What does a mostly greasy, helix-lined groove with charges scattered around it ask of a small protein? The site on the target, phytoene synthase from Streptomyces luteoverticillatus, offers leucine, isoleucine, methionine and phenylalanine side chains for burial. Among them sit the acids Asp30, Glu96 and Glu153 and the bases Arg98 and Arg199. A binder must fill the greasy parts without crowding them and still give the charges suitable partners. The enzyme makes phytoene, an early precursor of carotenoids.

Target sequence: MRCCAYLHTAQTCGLSPQWALDQLEGMHIDIGFTGFTTEADYQAYVDAVTWPGAMITSGLIPHQVPDHDFAQTCRVLSDGIQRTDNLFDMADDLREGRMTLPTADLDRHGVTRRELALGVDTPGLRALLTAHVRTAREALERASRMFDEVPPEFAPSVRCLIGLYHHRLNQVVDRGVTIARTPVRDDPLTCLRLLASARTPVFA

The binder is a 71-residue minibinder with three helices. Its first helix runs past the target's Met27, Asp30 and Ile31, its second past Leu60, Ile56 and Thr57, and its third past Phe154, Ser157, Leu161 and Arg199.

Starting design: MLTRDERRRIQARELREALREDARSPDGDPEERVINRFASLAGIYGASGIRPGAIYARSLLEDIEDALARS

Modelled complex:
């Protein structure tokens, strides 16, 4: 196992500097970024900014499926992560001039940017946030297919990552319409439990 | 308290440096290059205060090191 898994991991790390170059370009795209108008704009952002980041980390795992299938699984994970962080980080992002929900979605729900920023408790704002939470949760759930694509010794780390993002989404839900007013926080105890589960040795 | 733009500038600088260092040692031990690549990524994500990414990168680094040590 070590020889085959090691050779695959080494080849992956040495064979595609392009993902790292793509991530570098994505970091430059993100500097000065002000937000999304449409869902298509959001998807383009994931492709350029978030997906390369997932590939230079998760893509290094010696996966047990063809490379292109694993890259697509990493794309699904990127979507769940980014949708979660668009909600979780909203207060800080809005303060920095970043509108992380597509403005077309605000318009569809009859929500103004001011109502969002102030956390005005309206049926429109509740529906907007509920829809975005549901979409993020569904993407994180689909990303769980990664457990079948990695060797058992790496599954705990993947479970930790996905668990951390489910936790962030739970914190968003608990805060509700106020997530744009004040920063959402991680629960330190939950994060420690998730880290501890990632430390469970597969070989010991 | 870093802004998002400041975090991205730090991440880009660290990633560019990691790429430059990897290019300087193309003939190095493959195991060492993998470990150094993961350590750099853990640093890049940790330096910006992105806690889930930093936790994940460190957890992966330990899994890789453990797998290599047990072979």
């Amino acid at each position: 196992m070590r020889c085959c898994a090691y050779l695959h991991t080494a080849q992956t790390c040495g064979l595609s500097p392009q993902w790292a170059l793509d991530q570098l370009e994505g970091m430059h795209i993100d500097i000065g970024f002000t937000g999304f108008t449409t869902e298509a704009d959001y998807q383009a952002y994931v492709d350029a900014v978030t997906w390369p980041g997932a590939m230079i980390t998760s893509g290094l795992i010696p996966h047990q499926v063809p490379d292109h299938d694993f890259a697509q699984t990493c794309r699904v994970l990127s979507d769940g992560i980014q949708r979660t962080d668009n909600l979780f980080d909203m207060a800080d992002d809005l303060r920095e001039g970043r509108m992380t929900l597509p403005t077309a979605d605000l318009d569809r729900h009859g929500v103004t940017r001011r109502e969002l920023a102030l956390g005005v408790d309206t049926p429109g704002l509740r529906a907007l946030l509920t829809a975005h939470v549901r979409t993020a949760r569904e993407a994180l759930e689909r990303a769980s297919r990664m457990f079948d694509e990695v060797p058992p010794e790496f599954a705990p780390s993947v479970r930790c990552l996905i668990g951390l993002y489910h936790h962030r989404l739970n914190q968003v839900v608990d805060r509700g319409v106020t997530i744009a007013r004040t920063p959402v926080r991680d629960d330190p105890l939950t994060c420690l439990r998730l880290l501890a589960s990632a430390r469970t040795p597969v070989f010991a | 308290m870093l802004t998002r733009d400041e975090r991205r500038r730090i991440q880009a600088r660290e990633l560019r440096e990691a790429l430059r260092e990897d290019a300087r040692s193309p003939d190095g031990d493959p195991e060492e290059r993998v470990i150094n690549r993961f350590a750099s990524l853990a640093g890049i994500y940790g330096a910006s205060g992105i806690r889930p990414g930093a936790i994940y990168a460190r957890s992966l680094l330990e899994d890789i090191e453990d797998a290599l040590a047990r072979s």

Structures and outcomes alike are computed: each effect is called from how a structure prediction model rates the interface, and nothing has been measured in a laboratory. At every step, mutations are made in the reference, meaning the best design so far.

Step 1: Y56W

What if the binder's Tyr56, on helix 3, becomes tryptophan? The tyrosine hydrogen-bonds to the target's Ser58 and lies against Ser157, Val158 and Leu161.

Prediction: The mutant is predicted to bind more weakly, so the reference keeps Tyr56. The model finds no reliable placement for the mutant, so its new contacts cannot be read. A likely reason is that tryptophan is bulkier and lacks the tyrosine hydroxyl, in a spot where both size and polarity seem to count.

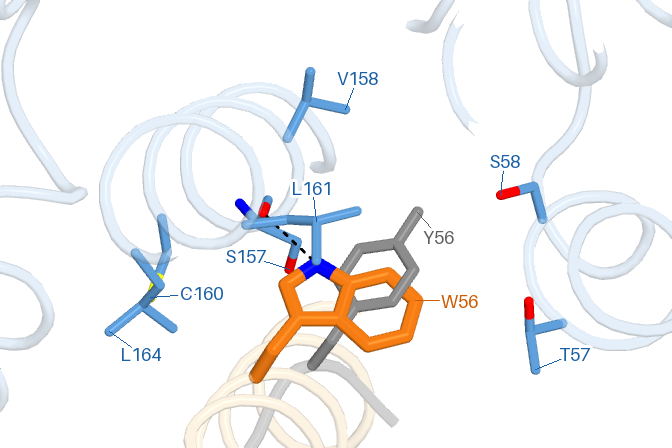
Y56W in close-up, with the old side chain gray, the new one orange and target residues including Ser58, Ser157, Val158 and Leu161 blue. Only one of the repeated predictions is pictured each time, with dashes for its possible hydrogen bonds; the text follows the consensus of the predictions, so the two can differ.

Step 2: R51T + A67V

Both mutations fall on helix 3. Arg51 has no steady contact with the target, and Ala67 only grazes the target's Arg2. What do threonine at 51 and valine at 67 do?

Prediction: The pair is predicted to bind more tightly and becomes the new reference. Thr51 still has no steady contact, while Val67 now rests against the target's Glu153 and Phe154. Binder Ile64 gives up its own contact with Phe154. The extra greasy surface of valine probably helps, though the two mutations were not tested apart.

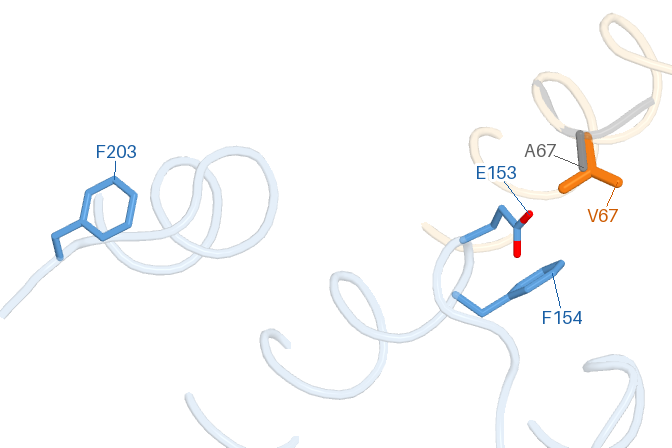
A67V in close-up beside the target's Glu153, Phe154 and Phe203.

Step 3: R8Q + I44A + Y56L

Three positions change here. Arg8, on helix 1, forms a salt bridge with the target's Asp30 and lies along Met27 and Ile31. Ile44, on helix 2, makes only slight contact with Met27. Tyr56 has the contacts described in step 1. What follows from glutamine, alanine and leucine in their places?

Prediction: The triple mutant is predicted to bind much more weakly, and the reference stays. Again the model settles on no trustworthy pose. Glutamine has no charge to pair with Asp30, and leucine, like tryptophan before it, has no hydroxyl to offer Ser58. Either loss could matter, and this step cannot divide the blame.

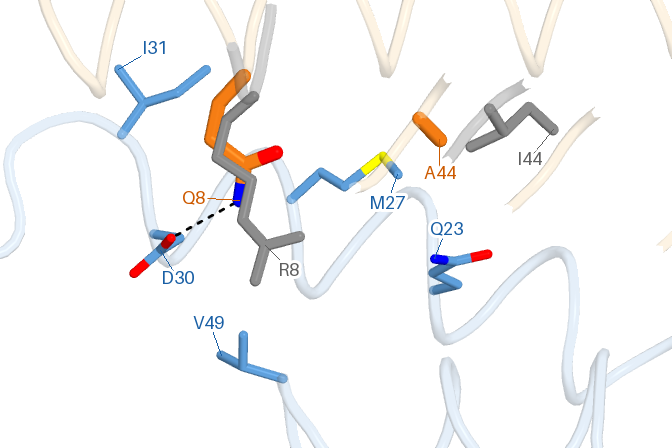
R8Q and I44A in close-up, near the target's Met27, Asp30 and Ile31.

Step 4: R9V + D63M

Arg9, on helix 1, leans on the target's Ile31. Asp63, on helix 3, forms a salt bridge with Arg199, hydrogen-bonds to Ser157 and touches Phe154. Can valine and methionine stand in for them?

Prediction: Together they are predicted to bind more weakly, so neither is kept. Val9 still meets Ile31. Met63 touches Glu153 and Phe154 but no longer pairs with Arg199 or Ser157. Binder Ile64 regains Phe154, while Val67 loses Glu153. The missing charge at 63 is the likelier cause, since contact at position 9 survives, but the step does not prove it.

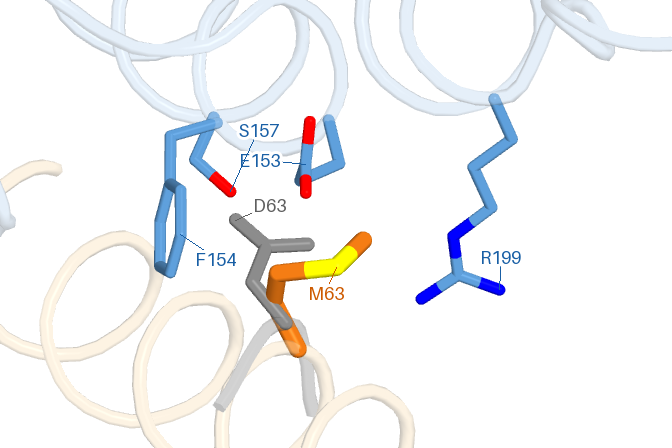
D63M in close-up, with the target's Glu153, Phe154, Ser157 and Arg199.

Step 5: A12I + P30A

How does the interface respond to a larger residue at 12 and a more flexible one at 30? Ala12, on helix 1, sits against the target's Met27. Pro30, at the start of helix 2, just grazes the target's Gln11.

Prediction: This pair is predicted to bind much more weakly, and the reference is unchanged. Ile12 reaches Met27, His28 and Ile31, yet the whole pose shifts. Binder Gln11 leaves Met27, and Thr3 leaves Glu96. Ala30 has no steady contact. Isoleucine may simply be too big for the space alanine occupies, though P30A could contribute.

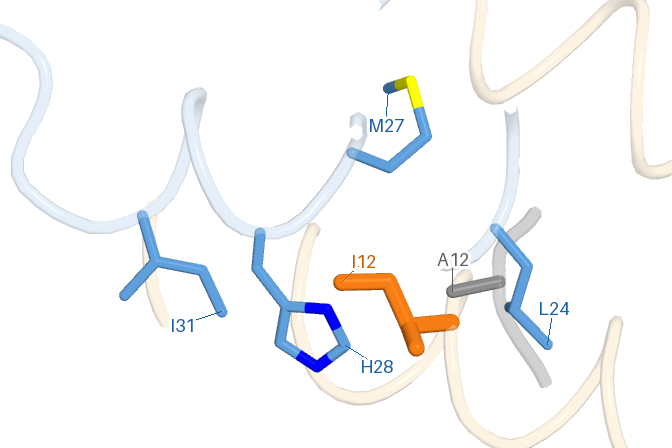
A12I in close-up, with the target's Leu24, Met27, His28 and Ile31.

Step 6: I64A

Ile64, on helix 3, has only marginal contact with the target's Phe154 in the current reference. What does trimming it to alanine do?

Prediction: The smaller residue is predicted to bind more tightly, and I64A joins the reference. Ala64 touches Phe154 as lightly as isoleucine did. Elsewhere, binder Leu68 gains contact with the target's Leu7, while Thr3 loses Glu96. Less bulk may let helix 3 settle better, but these small changes do not really explain the gain.

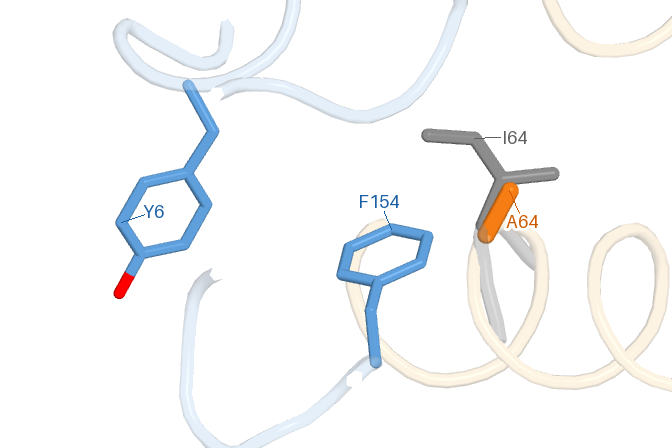
I64A in close-up, with the target's Tyr6 and Phe154.

Step 7: R7K + E62L

Arg7, on helix 1, has no steady contact with the target. Glu62, on helix 3, forms a salt bridge with Arg199. What if they become lysine and leucine?

Prediction: The double mutant is predicted to bind about as tightly as the reference, which therefore stays as it is. Lys7 remains without a steady contact. Leu62 gives up the salt bridge but still lies against Arg199. Perhaps this loss is tolerable because binder Asp63 also pairs with that arginine.

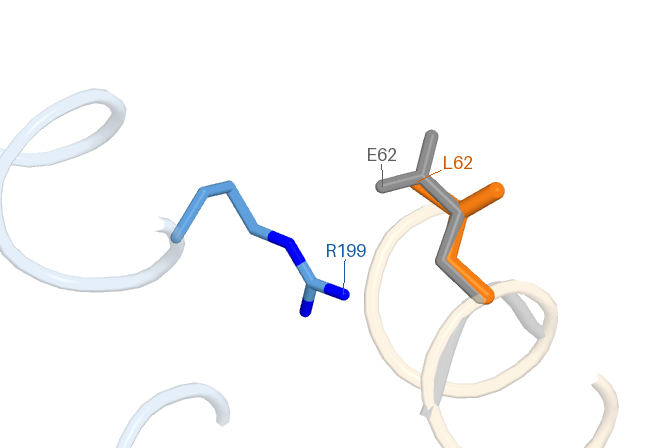
E62L in close-up beside the target's Arg199.

Step 8: R16Y + R37F + L60T

One residue changes on each helix. Arg16 lies against the target's Leu24, Arg37 against Leu15 and Leu60, and binder Leu60 against Ile61. What comes of tyrosine, phenylalanine and threonine there?

Prediction: The trio is predicted to bind much more weakly, and none of it is carried forward. Tyr16 hardly meets Leu24, Phe37 keeps only the target's Leu60, and Thr60 touches Ile61 and Phe154. Farther off, binder Asp66 loses its salt bridge with Arg199, and Arg8 drops Met27. Two positive charges and one greasy side chain vanish at once, so no single cause can be named.

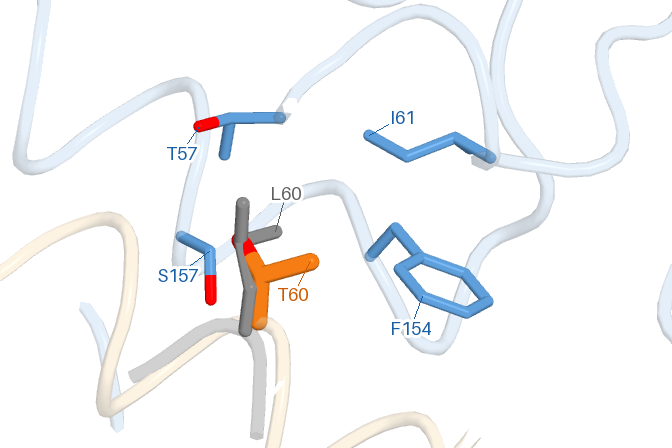
L60T in close-up, with the target's Thr57, Ile61, Phe154 and Ser157.

Step 9: D29N

Asp29 lies in the loop before helix 2 and has no steady contact with the target. Does its charge matter?

Prediction: Asparagine is predicted to bind about as tightly, so the reference keeps aspartate. Asn29 has no steady contact either. Nearby, binder Pro30 meets the target's Leu7 and Val34 meets Tyr6, while Leu68 leaves Leu7. With no partner for the charge in the model, removing it plausibly costs little.

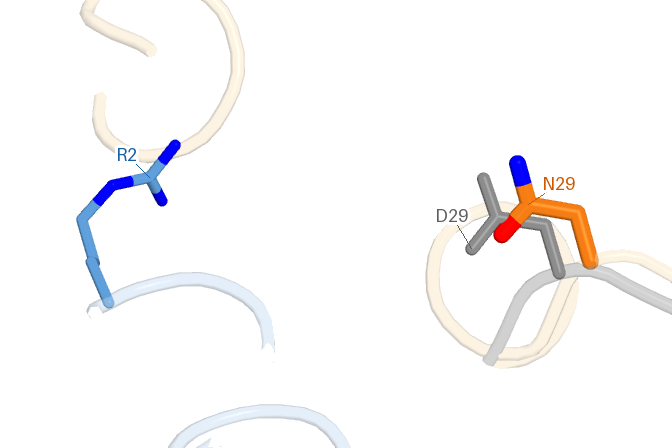
D29N in close-up, with the target's Arg2.

Step 10: R4L + L41P

Arg4, on helix 1, forms a salt bridge with the target's Asp30, hydrogen-bonds to Tyr45 and lies against Arg98 despite the like charge. Its backbone also hydrogen-bonds to Glu96. Leu41, within helix 2, fits against Ile56 and Thr57. What happens with leucine at 4 and proline at 41?

Prediction: The pair is predicted to bind much more weakly, leaving the reference as before. No dependable pose emerges, so contacts cannot be compared. Proline tends to disrupt a helix, and leucine cannot pair with Asp30. Either could be responsible.

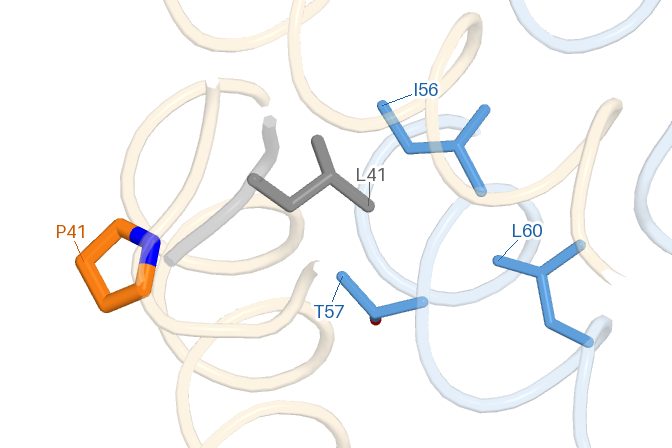
L41P in close-up, laid onto the earlier design's pose, with the target's Ile56, Thr57 and Leu60.

Step 11: E31A + V34L + G46S

All three mutations are on helix 2. The side chain of Glu31 hydrogen-bonds to the backbone of the target's Cys4 and touches Cys4 and Leu7. Val34 lies against Leu15, and Gly46 has no steady contact. How do alanine, leucine and serine compare?

Prediction: The combination is predicted to bind about as tightly, so the reference does not change. Ala31 now meets His8, Leu34 reaches the target's Leu60, and Ser46 touches nothing steadily. Binder Val67 loses Phe154, and Leu68 loses Leu7. Gains and losses may roughly cancel.

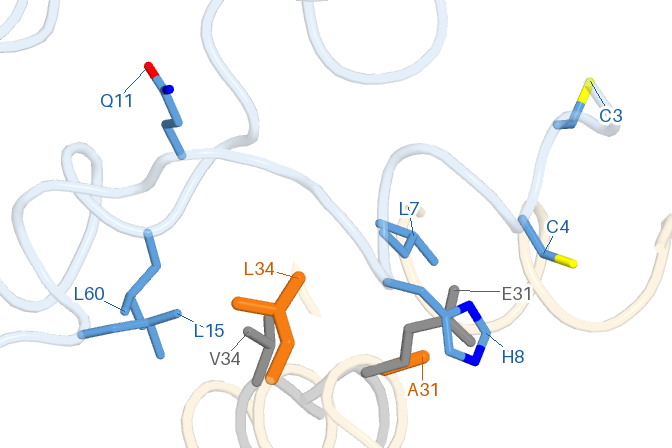
E31A and V34L in close-up, with the target's Cys4, Leu7, His8, Leu15 and Leu60.

Step 12: P52M + L60N + D63H

Three helix 3 residues change. Pro52 sits against the target's Leu164, Tyr165 and Arg168. Binder Leu60 covers Ile61, and Asp63 has its salt bridge with Arg199 along with its contacts to Ser157 and Phe154. What do methionine, asparagine and histidine do instead?

Prediction: The triple mutant is predicted to bind much more weakly, and the reference stands. The model gives no reliable pose. Asparagine is a poor match for greasy Ile61, and histidine lacks the negative charge that suits Arg199, but the three effects cannot be separated.

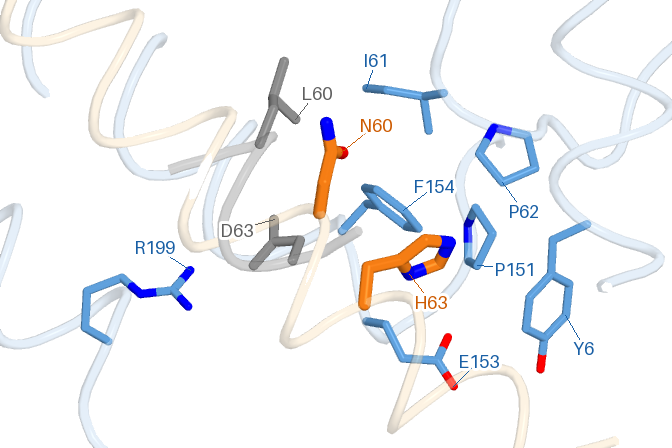
L60N and D63H in close-up, laid onto the earlier design's pose, with the target's Ile61, Phe154 and Arg199.

Step 13: Q11M + E31A + V34L

Two mutations return from step 11, without G46S, and a new one joins them. Binder Gln11, on helix 1, touches the target's Met27; Glu31 and Val34 have the contacts given in step 11. What does this set do?

Prediction: It is predicted to bind more tightly, and all three mutations enter the reference. Met11 still lies against Met27. Ala31 touches Leu7 and His8, with a backbone-to-backbone hydrogen bond to Leu7, and Leu34 meets the target's Leu60. A greasy methionine probably suits Met27 better than polar glutamine, but leaving out G46S might also account for the difference from step 11.

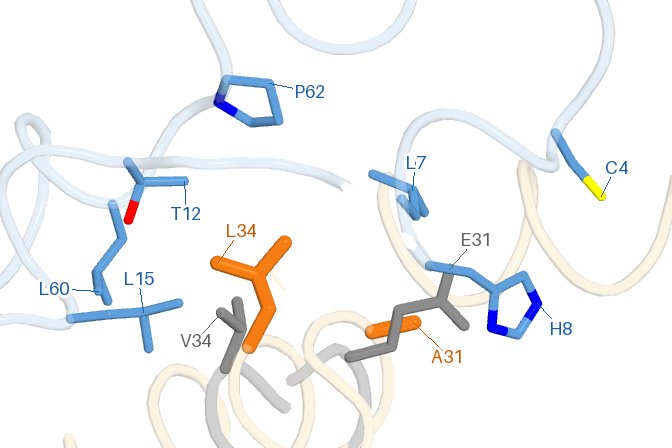
E31A and V34L in close-up, with the target's Cys4, Leu7, His8, Leu15 and Leu60.

Step 14: R37E

Arg37, on helix 2, lies against the target's Leu60. What if its positive charge becomes negative?

Prediction: Glutamate alone is predicted to bind much more weakly, so arginine stays. Glu37 still touches Leu60, but binder Tyr56 loses Val158 and Val67 loses Leu7. The position may favor a positive charge, yet the contacts show no partner for one and leave the size of the drop unexplained.

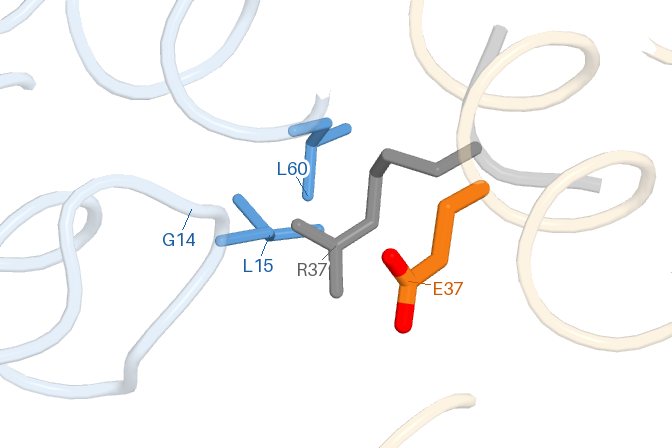
R37E in close-up, with the target's Gly14, Leu15 and Leu60.

Step 15: L41F

Leu41 rests against the target's Ile56 and Thr57. Does a larger, aromatic side chain serve there?

Prediction: Phenylalanine alone is predicted to bind much more weakly, and the reference keeps leucine. Phe41 touches Ile56, Thr57 and also Leu60, while Tyr56 loses Val158. More contact does not mean a better fit here; the ring is probably too large for the space.

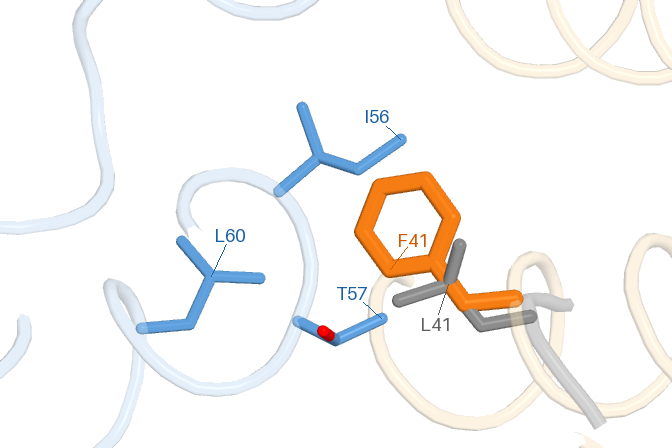
L41F in close-up, with the target's Ile56, Thr57 and Leu60.

The design that remains

Which design comes out best? It is the reference left by step 13, carrying Q11M + E31A + V34L + R51T + I64A + A67V. It is predicted to bind much more tightly than the starting design.

Final design: MLTRDERRRIMARELREALREDARSPDGDPAERLINRFASLAGIYGASGITPGAIYARSLLEDAEDVLARS

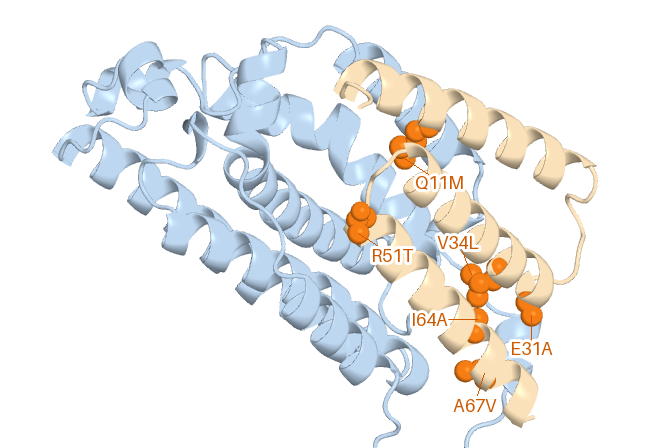
The whole final complex, with the target pale blue, the binder pale orange and the side chains that differ from the start shown as orange spheres.

What this target wants from a binder

Where do the predictions place the weight? On helix 2, they favor leucine at 41, since phenylalanine alone does badly, and arginine at 37, since glutamate alone does badly. On helix 3, they favor tyrosine at 56, facing Ser58 and Val158.

Which positions look important with less certainty? Aspartate at 63, beside Arg199 and Ser157, and leucine at 60, against Ile61, fared poorly each time they were replaced, but always alongside other mutations. The same doubt covers Arg4 and Arg8, which pair with Asp30, and the small Ala12 near Met27.

Where is there room to change? Alanine at 64 is favored on its own. Valine at 67 and the set of Met11, Ala31 and Leu34 came in with winning combinations, so their separate shares are unknown. Glu62 and Asp29 appear replaceable.

What should be avoided? The predictions speak against extra bulk at 41 and a negative charge at 37. More tentatively, they disfavor polar residues at 60, loss of the acid at 63 and a large side chain at 12. The pattern favors modest greasy side chains that fit closely, with charges kept where the target offers an opposite one.